A minibinder against a BclA C-terminal domain

An arginine near the target's N-terminus stood out at the binding site, where it met both greasy and acidic side chains of the starting binder. The target was a BclA C-terminal domain-containing protein from Oscillospiraceae, and the binder was a 66-residue miniprotein. Nothing was measured in the laboratory: every structure and outcome below was computed.

Target sequence: MEFDRNALSYGTDISHTAGSSDFTINQPGVYSVQFHGVLSPADSDSFPANIVTSLESDGSIVPGASVPYNFQSAGDSTPQSFSVPLVVSKAPTTLQVVPTGSGYQASAIALDITRLGDIPT

Starting binder sequence: DFLVVVGKNDKGVDEKFANAVAADGYLYVTVFEFDRDDNFRVEQFRYPLDDLKAKGELVQSAYEPN

Backbone model:
Amino acid sequence: MEFDRNALSYGTDISHTAGSSDFTINQPGVYSVQFHGVLSPADSDSFPANIVTSLESDGSIVPGASVPYNFQSAGDSTPQSFSVPLVVSKAPTTLQVVPTGSGYQASAIALDITRLGDIPT
Amino acid sequence: DFLVVVGKNDKGVDEKFANAVAADGYLYVTVFEFDRDDNFRVEQFRYPLDDLKAKGELVQSAYEPN
Repeated sequence: MEFDRNALSYGTDISHTAGSSDFTINQPGVYSVQFHGVLSPADSDSFPANIVTSLESDGSIVPGASVPYNFQSAGDSTPQSFSVPLVVSKAPTTLQVVPTGSGYQASAIALDITRLGDIPT
Repeated sequence: DFLVVVGKNDKGVDEKFANAVAADGYLYVTVFEFDRDDNFRVEQFRYPLDDLKAKGELVQSAYEPN
């Protein structure tokens, strides 16, 4: 899933190039990761069409950050969101929002990443 | 110590939502607004955690027409 507009930023611990699917975490720590979006079916799908939207950290699915949906018709749409804490133990780490299953169209998508602090010892 | 927000709108829809997170002694509230003309507005406010009745401070904002 590609995010083509950077809105707000502060500091250098989180980086993203506009149009990329990649979000780079440059400092270990505990992070809050929040996603919101509206998904609809791609054109010419067969229904029901299953999609699962997941947060991935270096290609591995983050537990608790997966949202499944079954599109029932071409006019269907689904709001999707997840909010998860994430321990990032090494830098760099790459985060991505990855839809799997059917094709999709995306509207009003946002990914909101905040560093909460150091990893507790 | 920072927040990264990225918006994309492949197909225009009217949507508004907000996120909240507590960090560095503040509550940060980020309000997102998308419209069907592929515009977005994002505003971030902060409130001291020890005085949530205080007037929120606008920290950052962005508005990007397509």

The arginine, target R5, formed a salt bridge with binder D38 and lay against binder V6 and F40. Elsewhere, binder F17, F32 and F34 covered target H36, A108 and A110, while binder F2 met target Y10. Each design was made from the best design so far and compared with it. All swaps refer to the binder.

N9S/K11L/E15L was predicted to be unfavorable for binding. Loop residues N9 and K11 had lain beside target S107, and E15, in the second strand, against target V38 and A108. The design could not be placed reliably, leaving the cause unclear.

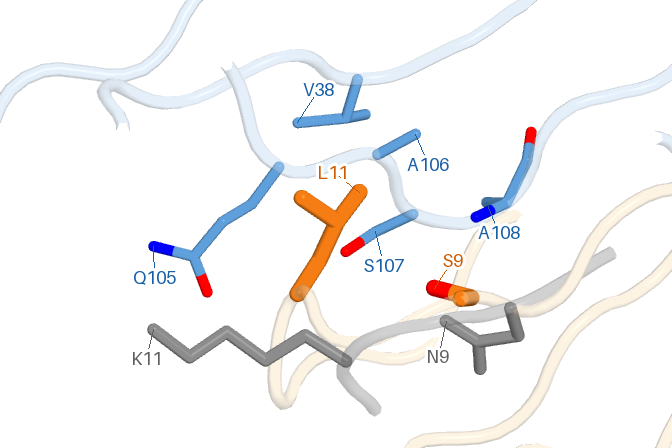
K11L and N9S, laid onto the earlier pose near target Q105, A106 and S107, with old side chains gray, new ones orange and target residues blue. Each close-up shows one of several predicted models, with close polar atoms joined by dashes; the discussion ignores those that don't recur across predictions.

F17L/V42A/S61N greatly impaired predicted binding and gave no dependable pose. F17 had covered target H36 and A110, V42 in the fourth strand had met target A7 and L8, and S61 had only grazed that leucine. Shrinking two hydrophobic side chains may have removed needed surface.

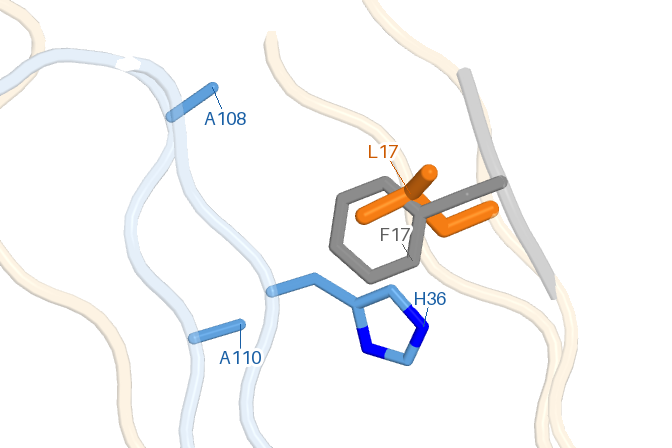
F17L beside target H36, A108 and A110.

Grafting F2K/V42T onto the starting binder loosened its predicted grip, and the pose was again uncertain. Both swaps put polar groups into hydrophobic contacts, with target Y10 and with target A7 and L8 respectively, which plausibly suited them poorly.

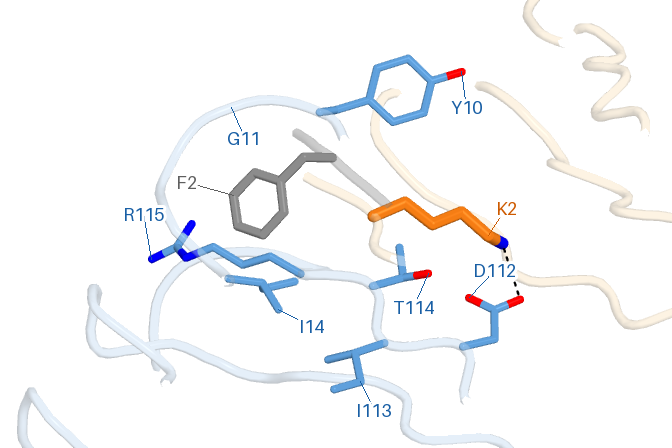
F2K near target Y10, D112 and T114.

Judged against the starting binder, A62Y conferred essentially no change in predicted binding and was set aside. In the fifth strand, tyrosine met target A7 just as alanine had, so the ring found no new partner.

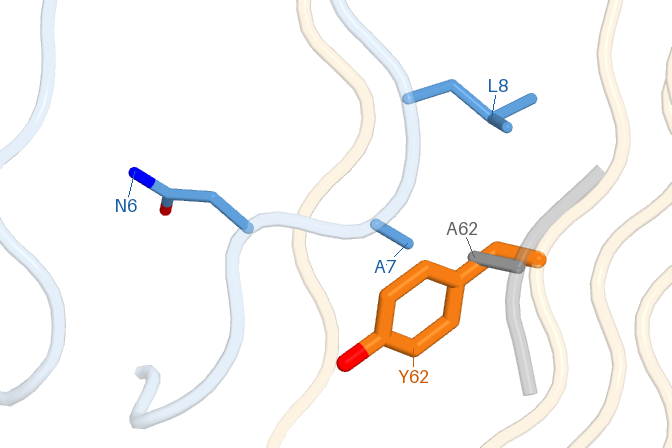
A62Y beside target N6, A7 and L8.

D1G/V5A was favorable for predicted binding and became the best design so far. At the N-terminus, D1 had made little contact, whereas the backbone of G1 hydrogen-bonded to target D13 and R115. In the first strand, A5 settled against target F3 and F23 and paired with the backbone of target L111. The smaller residues probably let this strand sit closer, outweighing the loss of binder D38's salt bridge, although neither swap was tested alone.

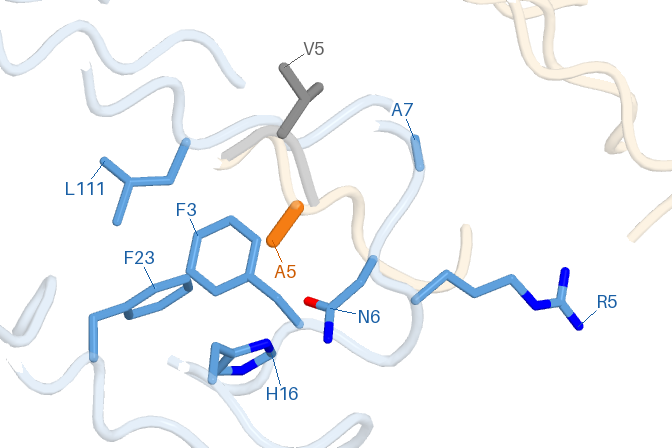
V5A among target F3, F23 and L111.

K8Y did not appreciably move predicted binding and was not retained. This loop position lost its side-chain contact with target D4 but kept a backbone hydrogen bond to it, suggesting that the main chain mattered more.

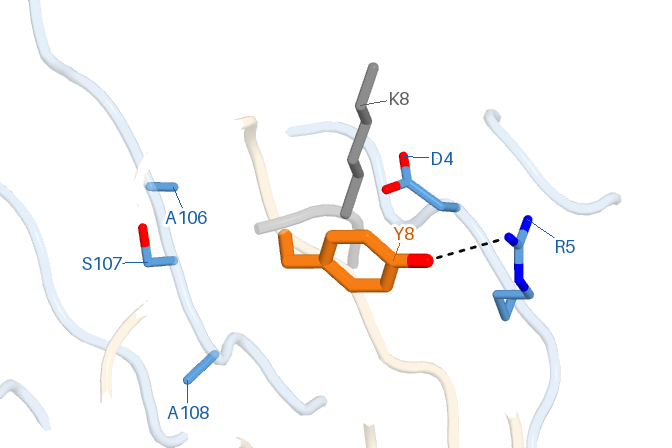
K8Y near target D4, R5 and S107.

Introducing F17L/F32L/F34L weakened the modelled grip. L17 still reached target H36 and L34 still reached target A108, but L17 and L32 largely let go of target A110. Broad rings seemed better able than leucines to cover these small alanines.

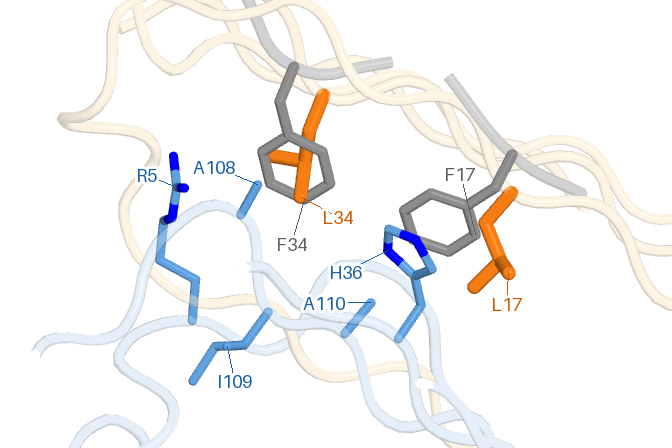
F17L and F34L facing target H36, A108 and A110.

Against the best design so far, A5F/A20V/F34Y conferred greatly diminished predicted binding, with no trustworthy pose. A20 had only brushed target Q34, and F34 had covered target A108. Crowding at position 5 was a plausible cause, since a ring replaced a methyl group that already reached target F3 and F23.

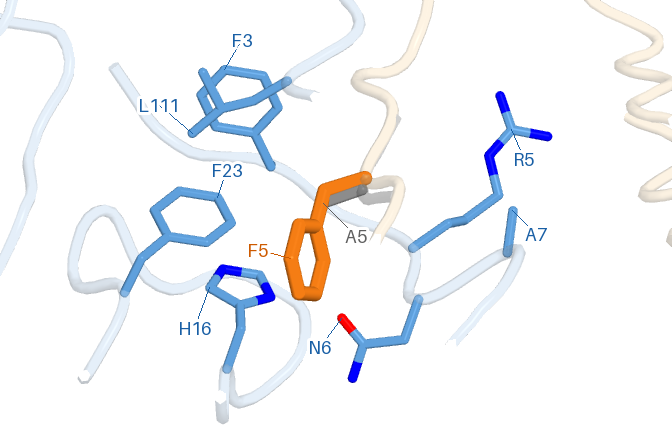
A5F among target F3, F23 and L111.

V4L/V6Q/F34I was computed to be unfavorable for binding. Positions 4 and 6 kept their backbone pairing and I34 still met target A108, but L4 traded side-chain contact with target L8 for A7, and binder F2 lost target S9 and Y10. The first strand may have shifted, and glutamine was perhaps too polar between target A7 and A110.

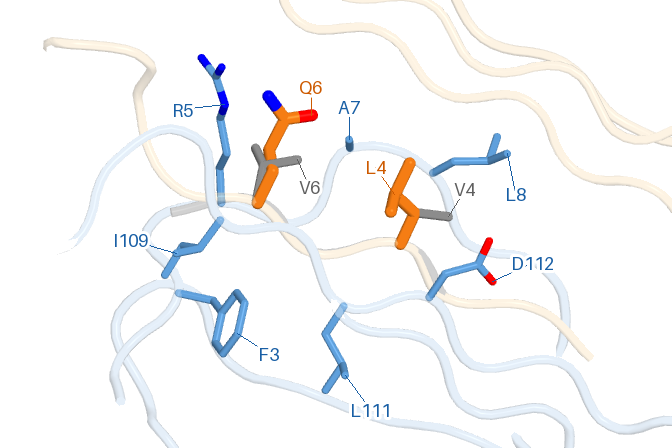
V4L and V6Q near target R5, A7, L8 and D112.

K8Q/K11R/F17M impaired binding in the model. Q8 gained a backbone hydrogen bond to target A108 and R11 reached target V38, but M17 held only target H36 and lost A110. This echoed leucine at position 17, although the loop swaps could also have contributed.

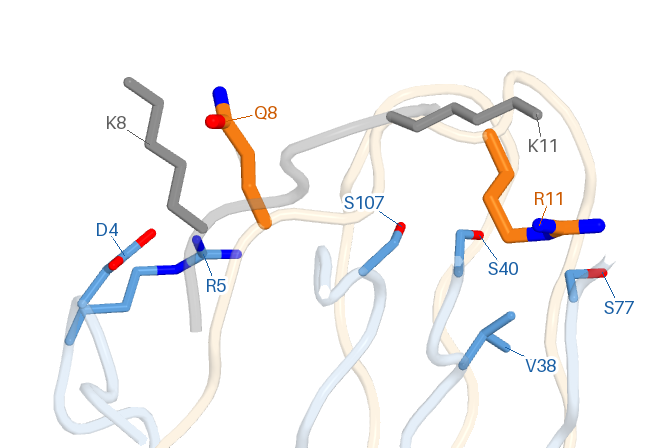
K8Q and K11R near target D4, V38 and S107.

Adding L3D to the best design so far loosened its predicted hold. Leucine had nestled among target I14, S15, H16 and F23. Aspartate kept the backbone pairing with target I113, but of those four it touched only I14. This single swap pointed to a pocket that preferred a hydrophobic side chain to a short, charged one.

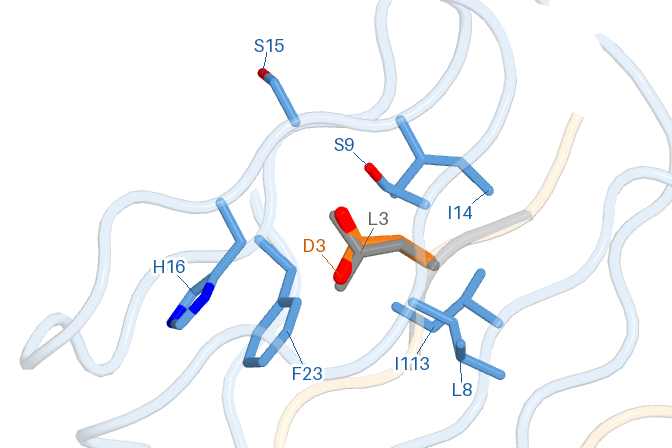
L3D among target I14, S15, H16 and F23.

Judged against the best design so far, F2Q/Q44F diminished predicted binding. F2 had spanned target L8, S9, Y10 and T114, and Q2 kept only the leucine among these side-chain contacts. Its new hydrogen bond to target D112 apparently did not compensate. F44, in the fourth strand, found no lasting partner.

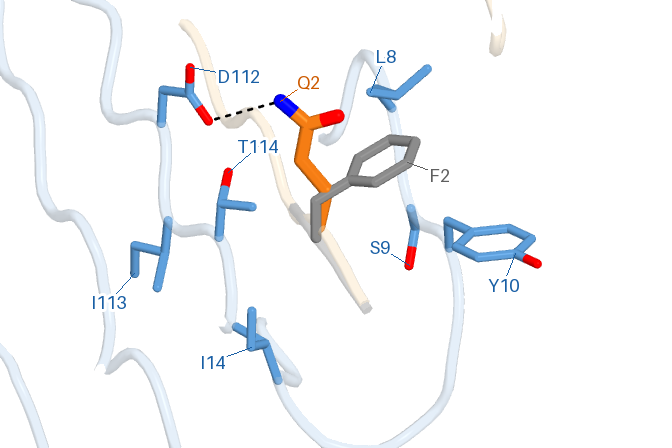
F2Q near target L8, Y10, D112 and T114.

V6L was predicted to be favorable for binding and was carried forward. Leucine kept valine's backbone pairing with target D4 and R5 and its contacts with target R5, A7 and A110. The extra carbon may have filled this space better, though the unchanged partners could not establish that. Binder N9 and D10 also gained contact with target S107 and Q105, respectively.

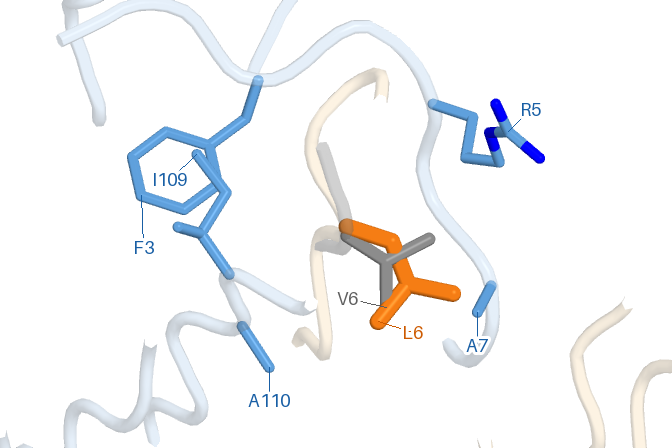
V6L between target R5, A7 and A110.

L3I/F17K/F32S severely impaired predicted binding and could not be positioned with confidence. It reshaped the pocket-filling leucine and replaced both rings over target A110 with polar side chains. Losing that cover was a likely cause, but the isoleucine's share was unknown.

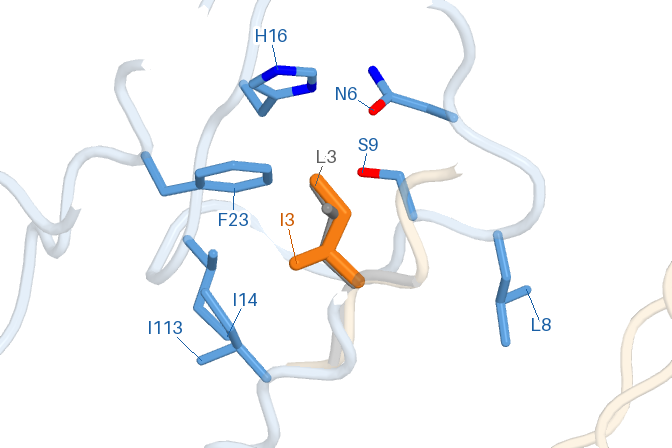
L3I among target I14, H16 and F23.

Grafting F2Y/L6E/D10T onto the best design so far sharply loosened its predicted grip. Y2 kept most of the phenylalanine's contacts. E6 formed a salt bridge with target R5 but lost target A7, and T10, in the loop, gave up contact with target Q105 and hydrogen bonds to target A106. The ion pair may not have repaid the cost of placing a charge in a hydrophobic space.

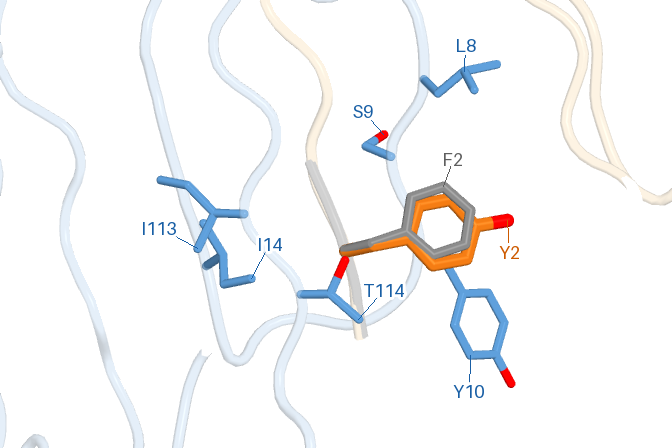
F2Y near target S9, Y10 and T114.

By comparison with the best design so far, F2Y/Q44M/D51N conferred improved predicted binding and took its place. Y2 retained all the phenylalanine's partners, M44 rested against target L8 where glutamine had scarcely reached, and loop residue N51 stayed clear of the target. The flexible, hydrophobic methionine was a plausible contributor. The result also suggested that L6E or D10T, rather than F2Y, had caused the preceding loss.

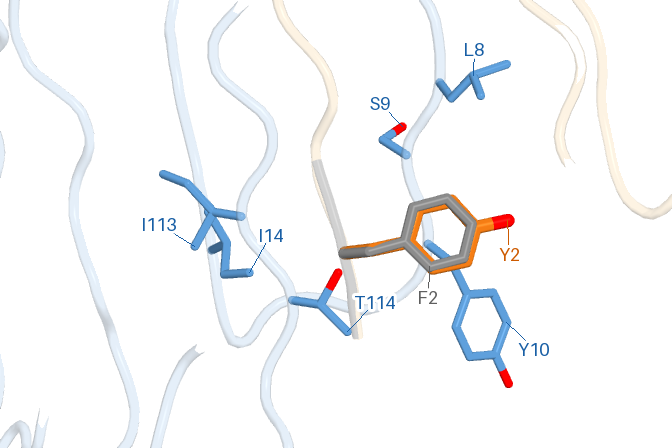
F2Y beside target L8, Y10 and T114.

G7Y/N39D/A62Y was favorable for modelled binding and was adopted. Just beyond the first strand, Y7 kept glycine's backbone pairing with target I109 and added side-chain contact with target A106 and I109. D39 made no persistent contact, Y62 met target A7, and binder E64 gained a salt bridge with target R5. Since A62Y alone had been neutral earlier, the new ring at position 7 was the likeliest explanation.

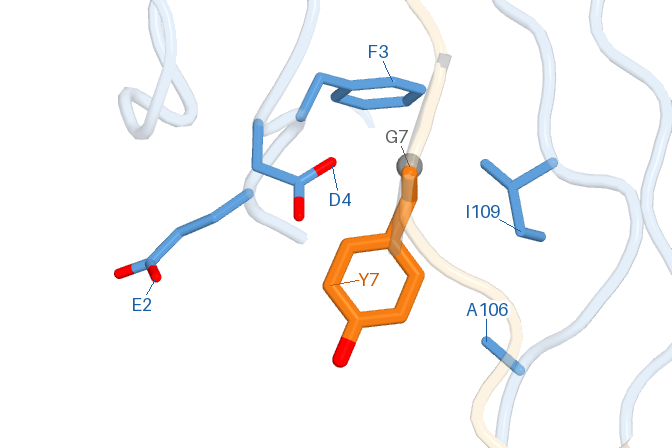
G7Y near target D4, A106 and I109.

G1R/K11E/F32Y markedly impaired predicted binding. R1 lost the hydrogen bond to target D13 and brought a positive charge close to target R115, probably causing repulsion. E11 lost target Q105 and S107, while Y32 stayed over target A110 and hydrogen-bonded to target D112.

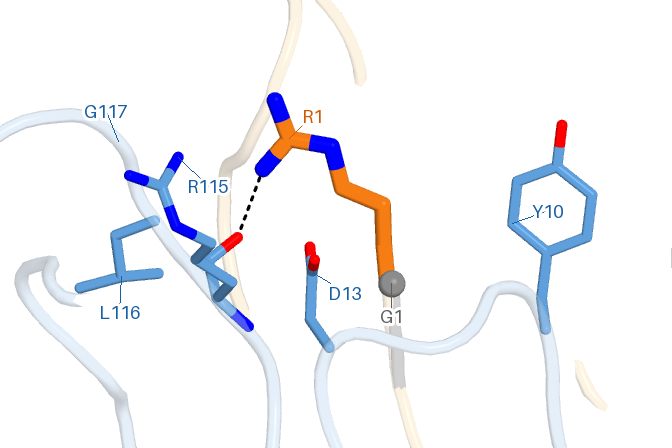
G1R near target Y10, D13 and R115.

Building Y2K/K11R/F17I into the best design so far greatly weakened its predicted hold. K2 formed a salt bridge with target D112 but lost target L8 and S9. R11 hydrogen-bonded to target Q105 instead of S107, and I17 lost target A110. Once again, new polar bonds seemed a poor exchange for aromatic surface.

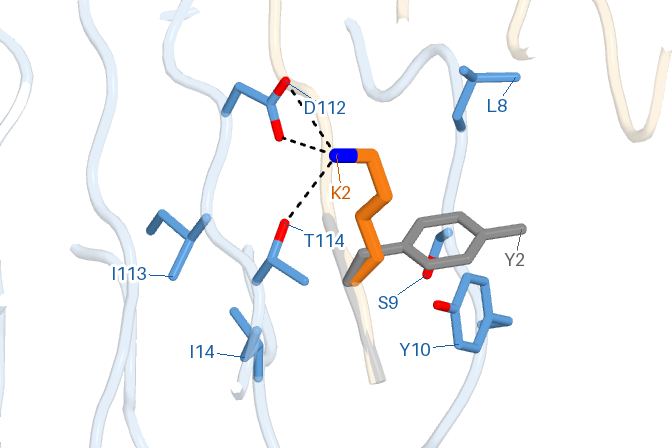
Y2K near target L8, Y10, D112 and T114.

The best design overall carried D1G/F2Y/V5A/V6L/G7Y/N39D/Q44M/D51N/A62Y. It had a confidently modelled interface and was predicted to bind far better than the starting binder.

Final binder sequence: GYLVALYKNDKGVDEKFANAVAADGYLYVTVFEFDRDDDFRVEMFRYPLDNLKAKGELVQSYYEPN

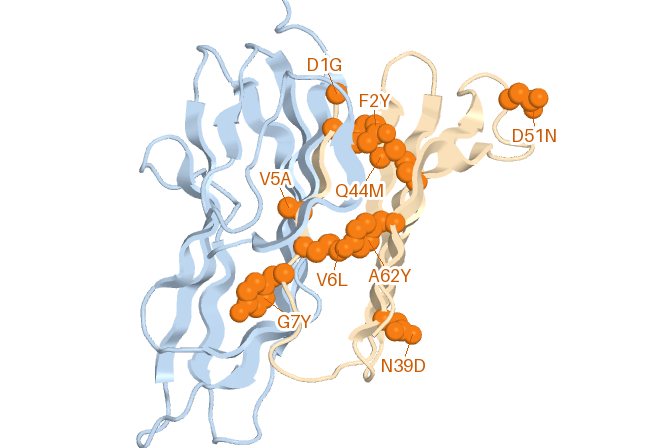
The final complex, with the target pale blue, the binder pale orange and side chains that differ from the start shown as orange spheres.

For this target, the predictions favored a binder whose first seven residues paired through their backbone with both the N-terminal segment (D4 to Y10) and the C-terminal stretch (I109 to R115) of the target. Binder position 1 did best with glycine and position 5 with alanine. Position 2 suited phenylalanine or tyrosine against target Y10, position 3 leucine beside target I14 and F23, and position 6 leucine between target R5, A7 and A110. Tyrosine at binder position 7 and methionine at 44 added hydrophobic contact with target I109 and L8, respectively, while phenylalanines at 17, 32 and 34 covered target H36, A108 and A110. The support was most direct for positions 3 and 6, which were changed singly. The predictions argued against bulk at position 5, a positive charge beside target R115, and giving up the rings or leucines for smaller or polar side chains, even where a salt bridge resulted.